Changing a nanobody against a MIP18 family-like domain-containing protein

The target is a MIP18 family-like domain-containing protein: MAGTPEQPAVTTEVAPDATVKPEDVIEVLRQCFDPEIPVNIIDLGLVYDIAIKPARVDVKMTLTALGCPMAADVMADVRDHLLTLPGIADAGVDIVYEPVWTPERMSEEARWELGMV

The starting binder is a nanobody, numbered sequentially along its chain: EVQLQASGGGLVQAGGSLRLSCAASGSGGKIYAMAWYRQSPGKERELVAKSLSFMDLYADSVKGRFTISNDAAKNTVDLQMNSLKPEDTAVYYCNAQLFRIVGGRAEPSEVWGQGTQVTVSS

Modelled complex:
Amino acid sequence: MAGTPEQPAVTTEVAPDATVKPEDVIEVLRQCFDPEIPVNIIDLGLVYDIAIKPARVDVKMTLTALGCPMAADVMADVRDHLLTLPGIADAGVDIVYEPVWTPERMSEEARWELGMV
Amino acid sequence: EVQLQASGGGLVQAGGSLRLSCAASGSGGKIYAMAWYRQSPGKERELVAKSLSFMDLYADSVKGRFTISNDAAKNTVDLQMNSLKPEDTAVYYCNAQLFRIVGGRAEPSEVWGQGTQVTVSS
């Protein structure tokens, strides 16, 4: 019996003295949207890694297409949202293209919203 | 506001081909999907093909025979229909799904074109 495909997990690294939890960061990132698709970046599977320090959060993410002209706007929006977290003074966003994004990284909920299932 | 104009319908013999075209004009949001639906008498409107920015979707009944093509520069979506069968007879509708960012939230909306009749004779 084949298992149901799962959305790949976001890798999180949390410093011992950090007060912000991964769940709080993920919730904030659910308010950030892809510029081409009206689905949040968590449900699209665009976020690869989250690193949490006492006053800083760093996010590694991708976009659905190479050379997206909106990359800087997306990075700024994500950074602005991360800075709303209590106790966070700085945030970094790194856009990477490895591993290559594929539609299989989307959550089941996102697939429903786009009419894929 | 966005408006859709569909064209290309008509009468064709079984085994023939038709190409439907749909052009979007106006403003009011960002189009993220364009699709063709069809409706036969007494049946529910059904998806035929849908073009998303990262993939195309097809109804099983048309897979391999129909091809959807999206030209983002012209804001058009075409449906190439080959190997047509009498059961493809229907009114075909173009559809666009859009969104706007309002108050930091994506607000989706949807627009429909007028139907165009496709009749496939045996």
């Amino acid at each position: 019996m084949a298992g149901t495909p799962e959305q790949p997990a976001v890798t999180t690294e949390v410093a011992p003295d950090a007060t912000v939890k991964p769940e709080d960061v993920i919730e904030v990132l659910r308010q950030c949207f892809d510029p081409e698709i009206p689905v949040n970046i968590i449900d699209l599977g665009l976020v690869y890694d989250i690193a949490i320090k006492p006053a800083r959060v760093d996010v590694k993410m991708t976009l659905t297409a190479l050379g997206c002209p909106m990359a800087a706007d997306v990075m700024a929006d994500v950074r602005d949202h991360l800075l709303t977290l209590p106790g966070i003074a700085d945030a970094g966003v790194d856009i990477v293209y490895e591993p290559v994004w594929t539609p299989e990284r989307m959550s089941e909920e996102a697939r429903w919203e786009l009419g894929m299932v | 506001e966005v408006q859709l104009q569909a064209s290309g319908g008509g009468l064709v013999q079984a085994g023939g081909s038709l190409r439907l075209s749909c052009a979007a004009s106006g403003s009011g949001g960002k189009i993220y999907a364009m699709a063709w639906y069809r409706q036969s008498p007494g049946k529910e409107r059904e998806l035929v093909a849908k073009s998303l920015s990262f993939m195309d979707l097809y109804a099983d009944s048309v897979k391999g025979r129909f091809t959807i093509s999206n030209d983002a520069a012209k804001n058009t979506v075409d449906l190439q229909m080959n190997s047509l069968k009498p059961e493809d007879t229907a009114v075909y509708y173009c559809n666009a799904q859009l969104f706007r960012i309002v108050g930091g939230r994506a607000e989706p909306s949807e627009v429909w074109g007028q139907g165009t009749q496709v009749t496939v004779s045996s």

All structures and effects on binding here are computed predictions, untested by experiment.

1. Problem: Is it true that the binder change D56→T would leave binding to the target unaffected? Solution: Yes, predicted binding is essentially unaffected. Neither aspartate nor threonine at this CDR2 position keeps in contact with the target. The parent sequence, meaning the best design so far, remains the starting nanobody.

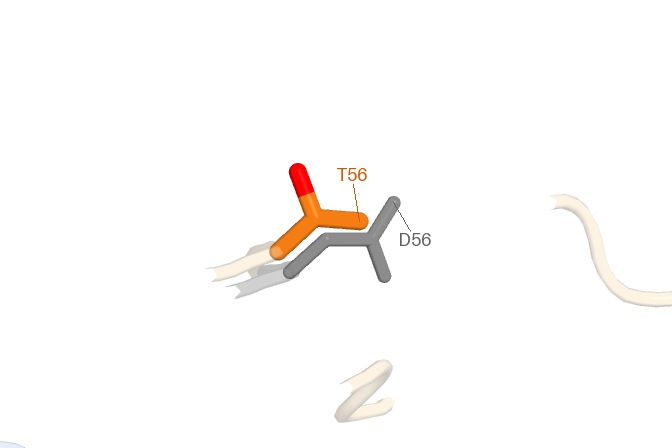
Close-up of D56→T, with the old side chain gray and the new one orange; target residues, blue in other close-ups, are too distant to be drawn. Each close-up shows one of several predicted models, with close polar atoms joined by dashes; the text counts only contacts that most of the models share.

2. Problem: Does A106→S leave the binder's affinity intact? Solution: Yes, modeled affinity is intact. Alanine in CDR3 rests against target F33 and P38, whereas the more polar serine only grazes P38. The alanine contact appears to contribute little, and the parent sequence stays as it is.

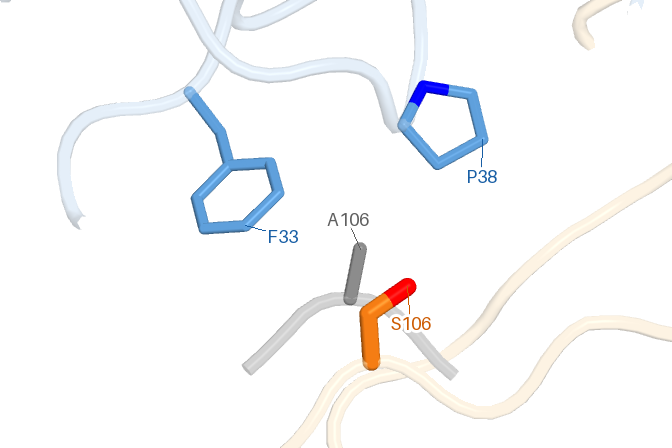
A106→S beside target F33 and P38.

3. Problem: Does L57→A hurt binding? Solution: Yes, it is predicted to hurt. Leucine in CDR2 lies against target M116, and with alanine the binder cannot be placed reliably on the target. A methyl group is probably too short to preserve this hydrophobic contact, so L57 stays.

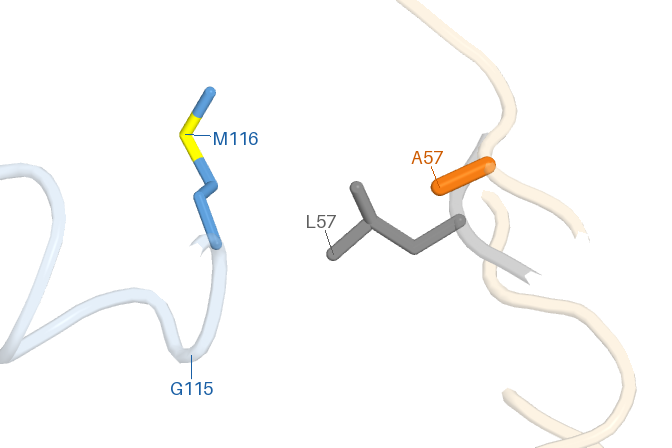
L57→A with target G115 and M116.

4. Problem: Does Y32→F render the binder less effective at binding the target? Solution: No, it is expected to be about equally effective. Both rings at this CDR1 position meet target P38 and L114, which suggests that the hydroxyl is dispensable. With no clear gain, the parent sequence keeps Y32.

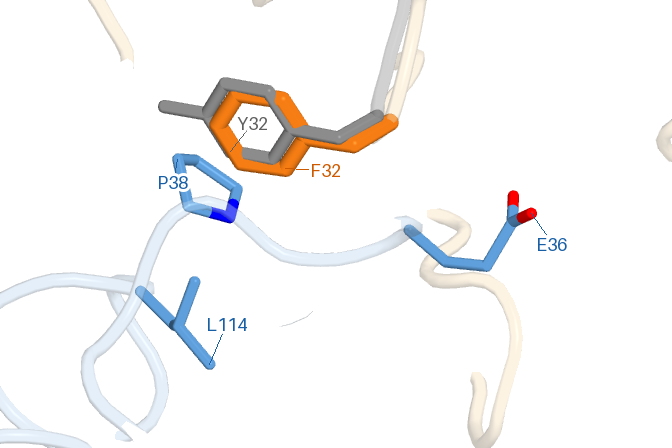
Y32→F near target E36, P38 and L114.

5. Problem: Is it true that F54→Y would leave binding unaffected? Solution: No, predicted binding drops sharply. F54 in CDR2 nestles among target I37, W101, P103, M106, L114 and M116, while the mutant has no dependable bound arrangement. This hydrophobic pocket may offer the added hydroxyl neither room nor a hydrogen-bond partner. F54 stays.

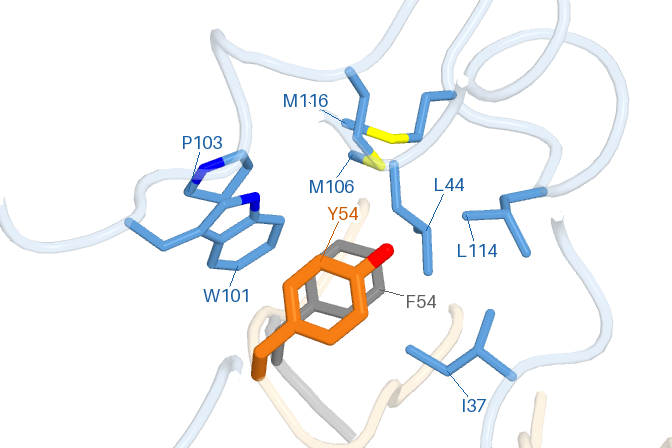
F54→Y among target I37, W101, P103, M106, L114 and M116.

6. Problem: Does Y32→I leave affinity intact? Solution: No, computed affinity falls steeply. Tyrosine lies against target P38 and L114, but isoleucine leaves the binder's placement uncertain. Since phenylalanine is tolerated, the site seems to need a flat ring, for which a branched hydrophobic chain is a poor substitute. Y32 stays.

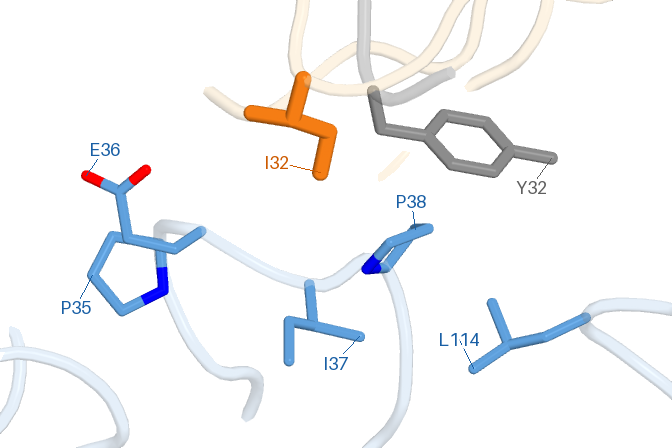
Y32→I near target P35, E36, I37, P38 and L114.

7. Problem: Does A106→Y hurt binding? Solution: No, it is predicted to help. Tyrosine meets the same target residues as alanine, F33 and P38, but probably covers more of their nonpolar surface. Aromatic side chains often sit well against phenylalanine and proline rings. Y106 enters the parent sequence.

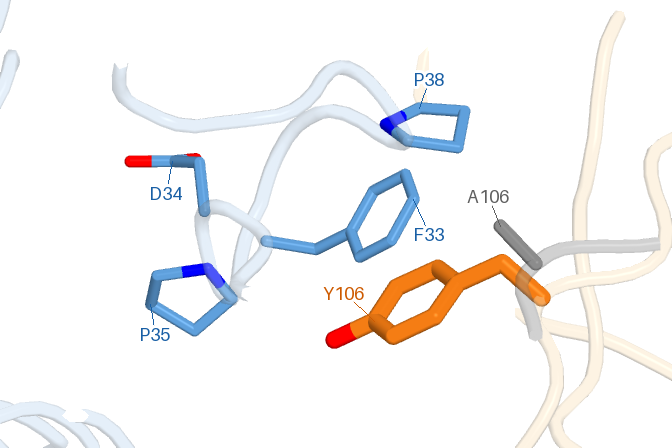
A106→Y beside target F33, D34, P35 and P38.

8. Problem: Does K30→P make the binder less effective? Solution: Yes, its modeled binding is weaker. Lysine in CDR1 lies along target E36, forms a salt bridge with it and hydrogen-bonds to the backbone of target P35. Proline has no charge or donor group and makes no lasting contact, which likely explains the loss. K30 stays.

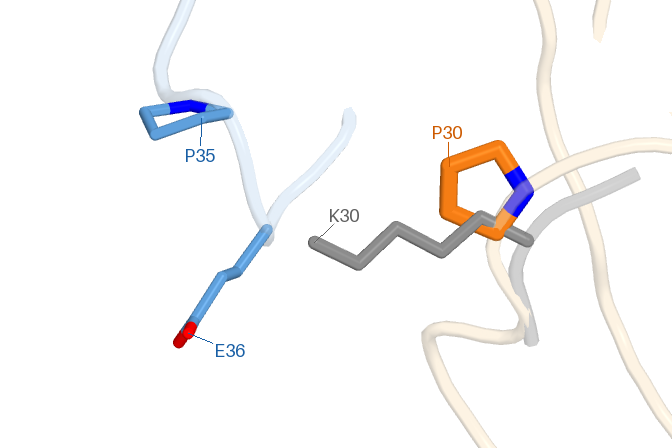
K30→P with target P35 and E36.

9. Problem: Is it true that L52→V would leave binding unaffected? Solution: No, binding is expected to drop. Leucine in CDR2 only brushes target L114 and M116, and the shorter valine loses even that. The light contact may therefore be useful, and the change is discarded.

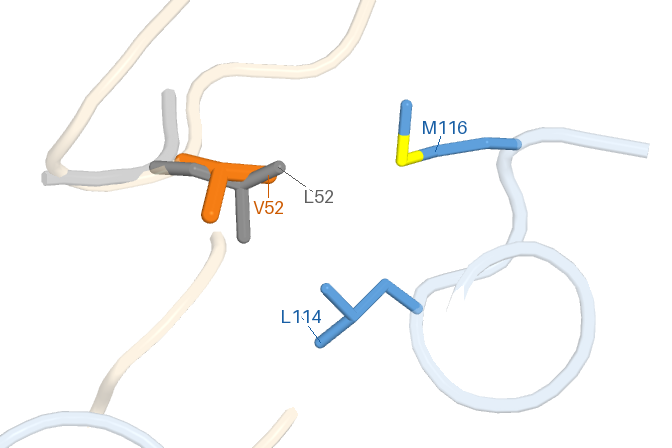
L52→V near target L114 and M116.

10. Problem: Does L57→I leave affinity intact? Solution: Yes, predicted affinity is about the same. Isoleucine preserves leucine's contact with target M116. The two share size and hydrophobic character, and their different branching seems unimportant here. The parent sequence keeps L57.

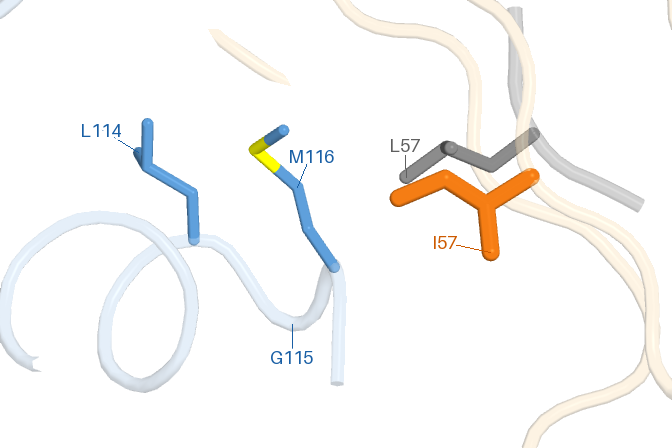
L57→I beside target L114, G115 and M116.

11. Problem: Does F54→Q hurt binding? Solution: Yes, it hurts predicted binding badly. With glutamine replacing the ring that sits by target I37, W101 and their neighbors, no convincing complex emerges. A flexible polar amide is presumably costly to bury in such nonpolar surroundings. F54 stays.

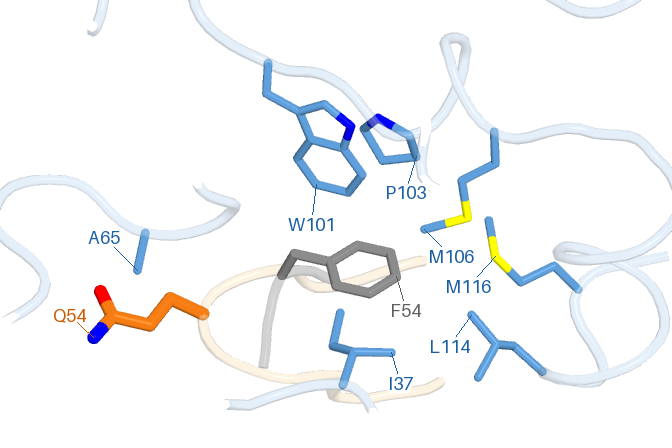
F54→Q among target I37, W101, P103, M106, L114 and M116.

12. Problem: Does Y106→V render the binder less effective? Solution: No, it is modeled as about equally effective. Valine, like tyrosine, contacts target F33 and P38. Taken with the alanine and serine results, this suggests that the patch rewards nonpolar bulk beyond a methyl group without requiring a ring. The parent sequence keeps Y106.

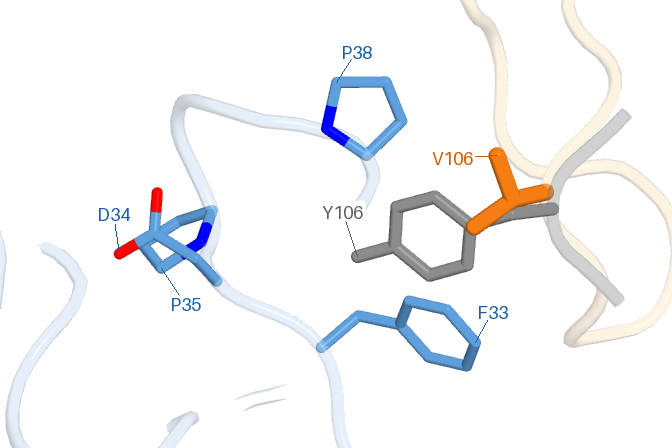
Y106→V beside target F33, D34, P35 and P38.

13. Problem: Is it true that L57→F would leave binding unaffected? Solution: No, computed binding drops. Phenylalanine touches target M116 just as leucine does, so the contacts alone do not explain the loss. A large, rigid ring may fit less comfortably than a medium aliphatic chain. L57 stays.

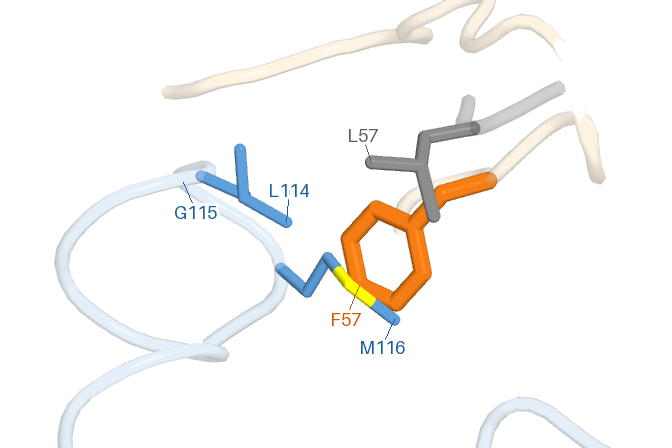
L57→F beside target L114, G115 and M116.

14. Problem: Does L52→Y leave affinity as it is? Solution: No, predicted affinity actually increases. Where leucine skims target L114 and M116, tyrosine settles against both and hydrogen-bonds to the backbone of target L114 and G115. Its length and hydroxyl plausibly suit a loop that offers both nonpolar side chains and exposed backbone. Binder K50 also gains a hydrogen bond to the G115 backbone, while binder F54 loses contact with L114. Y52 joins Y106 in the parent sequence.

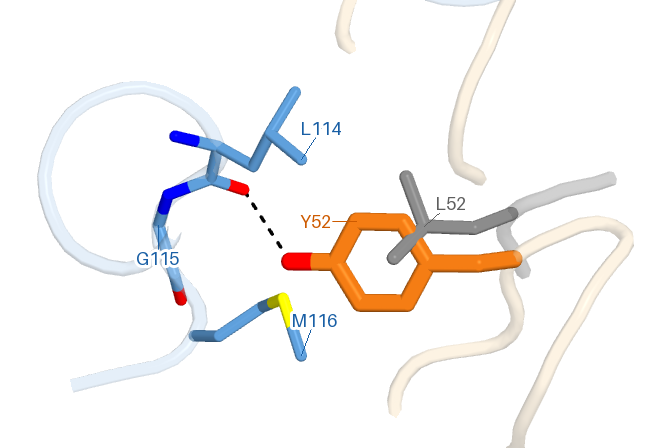
L52→Y with target L114, G115 and M116.

15. Problem: Does Y32→R hurt binding? Solution: Yes, modeled binding suffers greatly. The ring against target P38 and L114 gives way to a flexible, charged chain, and the mutant finds no well-defined position on the target. This again points to a need for an aromatic residue, despite the acidic target residues nearby. Y32 stays.

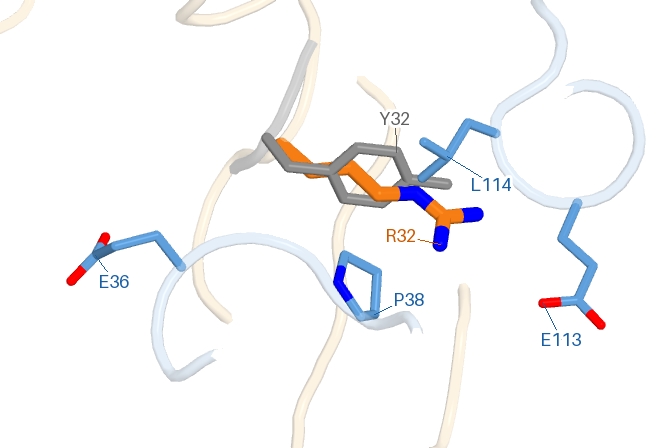
Y32→R, laid onto the parent's pose, with target E36, P38, E113 and L114.

16. Problem: Does F54→V make the binder less effective? Solution: Yes, it is predicted to be far less effective. In the parent sequence, F54 contacts target I37, W101, P103, M106 and M116; with valine, the binding mode is uncertain. Valine is hydrophobic but probably too small to fill the pocket. F54 stays.

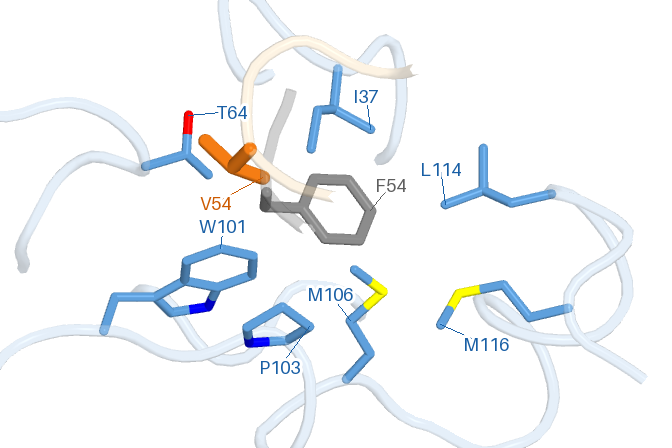
F54→V among target I37, W101, P103, M106, L114 and M116.

17. Problem: Is it true that P108→K would leave binding unaffected? Solution: No, binding is expected to rise. Proline in CDR3 has no persistent target contact. Lysine lies against target P38, forms a salt bridge with target E113 and hydrogen-bonds to the backbone of both. Binder Y106 also gains hydrogen bonds to the backbone of target I37 and V39, and rests against V39. The benefit may thus combine charge pairing with a repositioned loop. K108 enters the parent sequence.

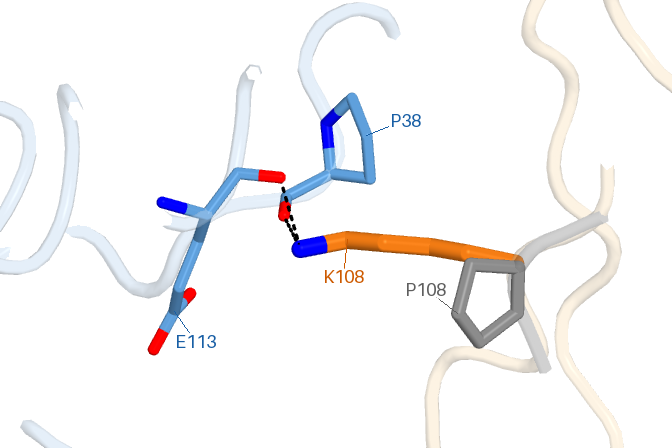
P108→K with target P38 and E113.

18. Problem: Does Y52→V leave affinity intact? Solution: No, computed affinity drops sharply. Valine loses tyrosine's packing with target L114 and M116 and its hydrogen bonds to the backbone of target L114 and G115. Binder Y106 also loses its links to target I37 and V39. Binder K50 gains a hydrogen bond to the L114 backbone and binder F54 touches L114 again, but these apparently cannot compensate. Y52 stays.

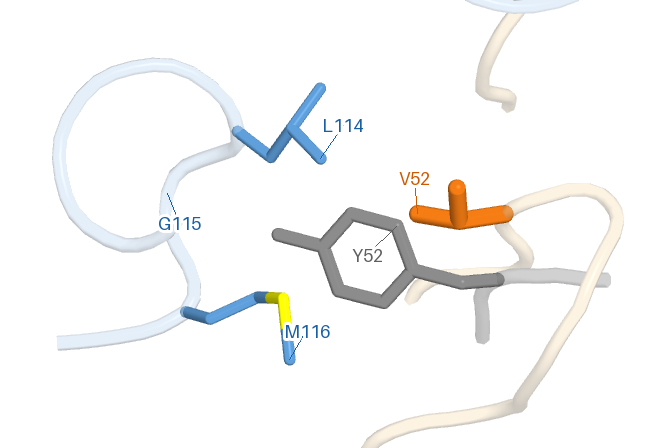
Y52→V with target L114, G115 and M116.

19. Problem: Does L57→I hurt binding now that Y52 and K108 are present? Solution: No, predicted binding is essentially unchanged. Isoleucine makes only glancing contact with target M116, where leucine sits more snugly, yet a chain of similar size still seems adequate. The parent sequence keeps L57.

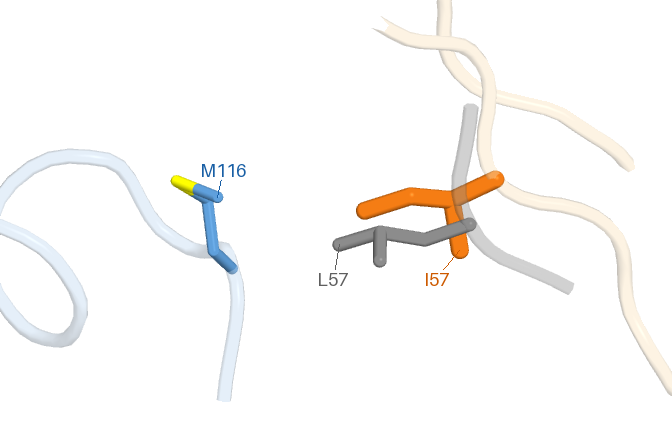
L57→I beside target M116.

The best design overall carries L52→Y/A106→Y/P108→K. It is predicted to bind far better than the starting nanobody, with moderate confidence in the modeled interface.

Its sequence is: EVQLQASGGGLVQAGGSLRLSCAASGSGGKIYAMAWYRQSPGKERELVAKSYSFMDLYADSVKGRFTISNDAAKNTVDLQMNSLKPEDTAVYYCNAQLFRIVGGRYEKSEVWGQGTQVTVSS

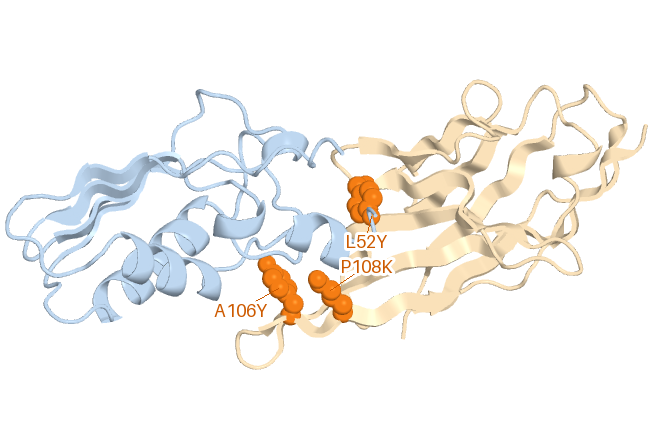
The whole final complex, with the target pale blue, the binder pale orange and the side chains changed by L52→Y/A106→Y/P108→K as orange spheres.

For this target, the predictions favor a core of aromatic binder residues. Position 54 calls for phenylalanine in the pocket formed by target I37, W101, P103, M106 and M116. Position 32 takes tyrosine or phenylalanine against target P38 and L114. Position 52 does best with tyrosine, which combines packing and backbone hydrogen bonds along target L114 to M116.

Around that core, the predictions favor lysines at binder positions 30 and 108, paired with target E36 and E113 respectively, and leucine or isoleucine at 57 beside target M116. Position 106 benefits from nonpolar bulk over target F33 and P38, though valine's match with tyrosine is seen only before Y52 and K108 are added. Binder M55 and F99 also make contacts, but no mutant tests their importance.

The changes predicted to cost the most are adding polarity or losing bulk at binder position 54, removing the ring at 32, and cutting Y52 down to valine. Proline at 30 and either alanine or phenylalanine at 57 are also best avoided.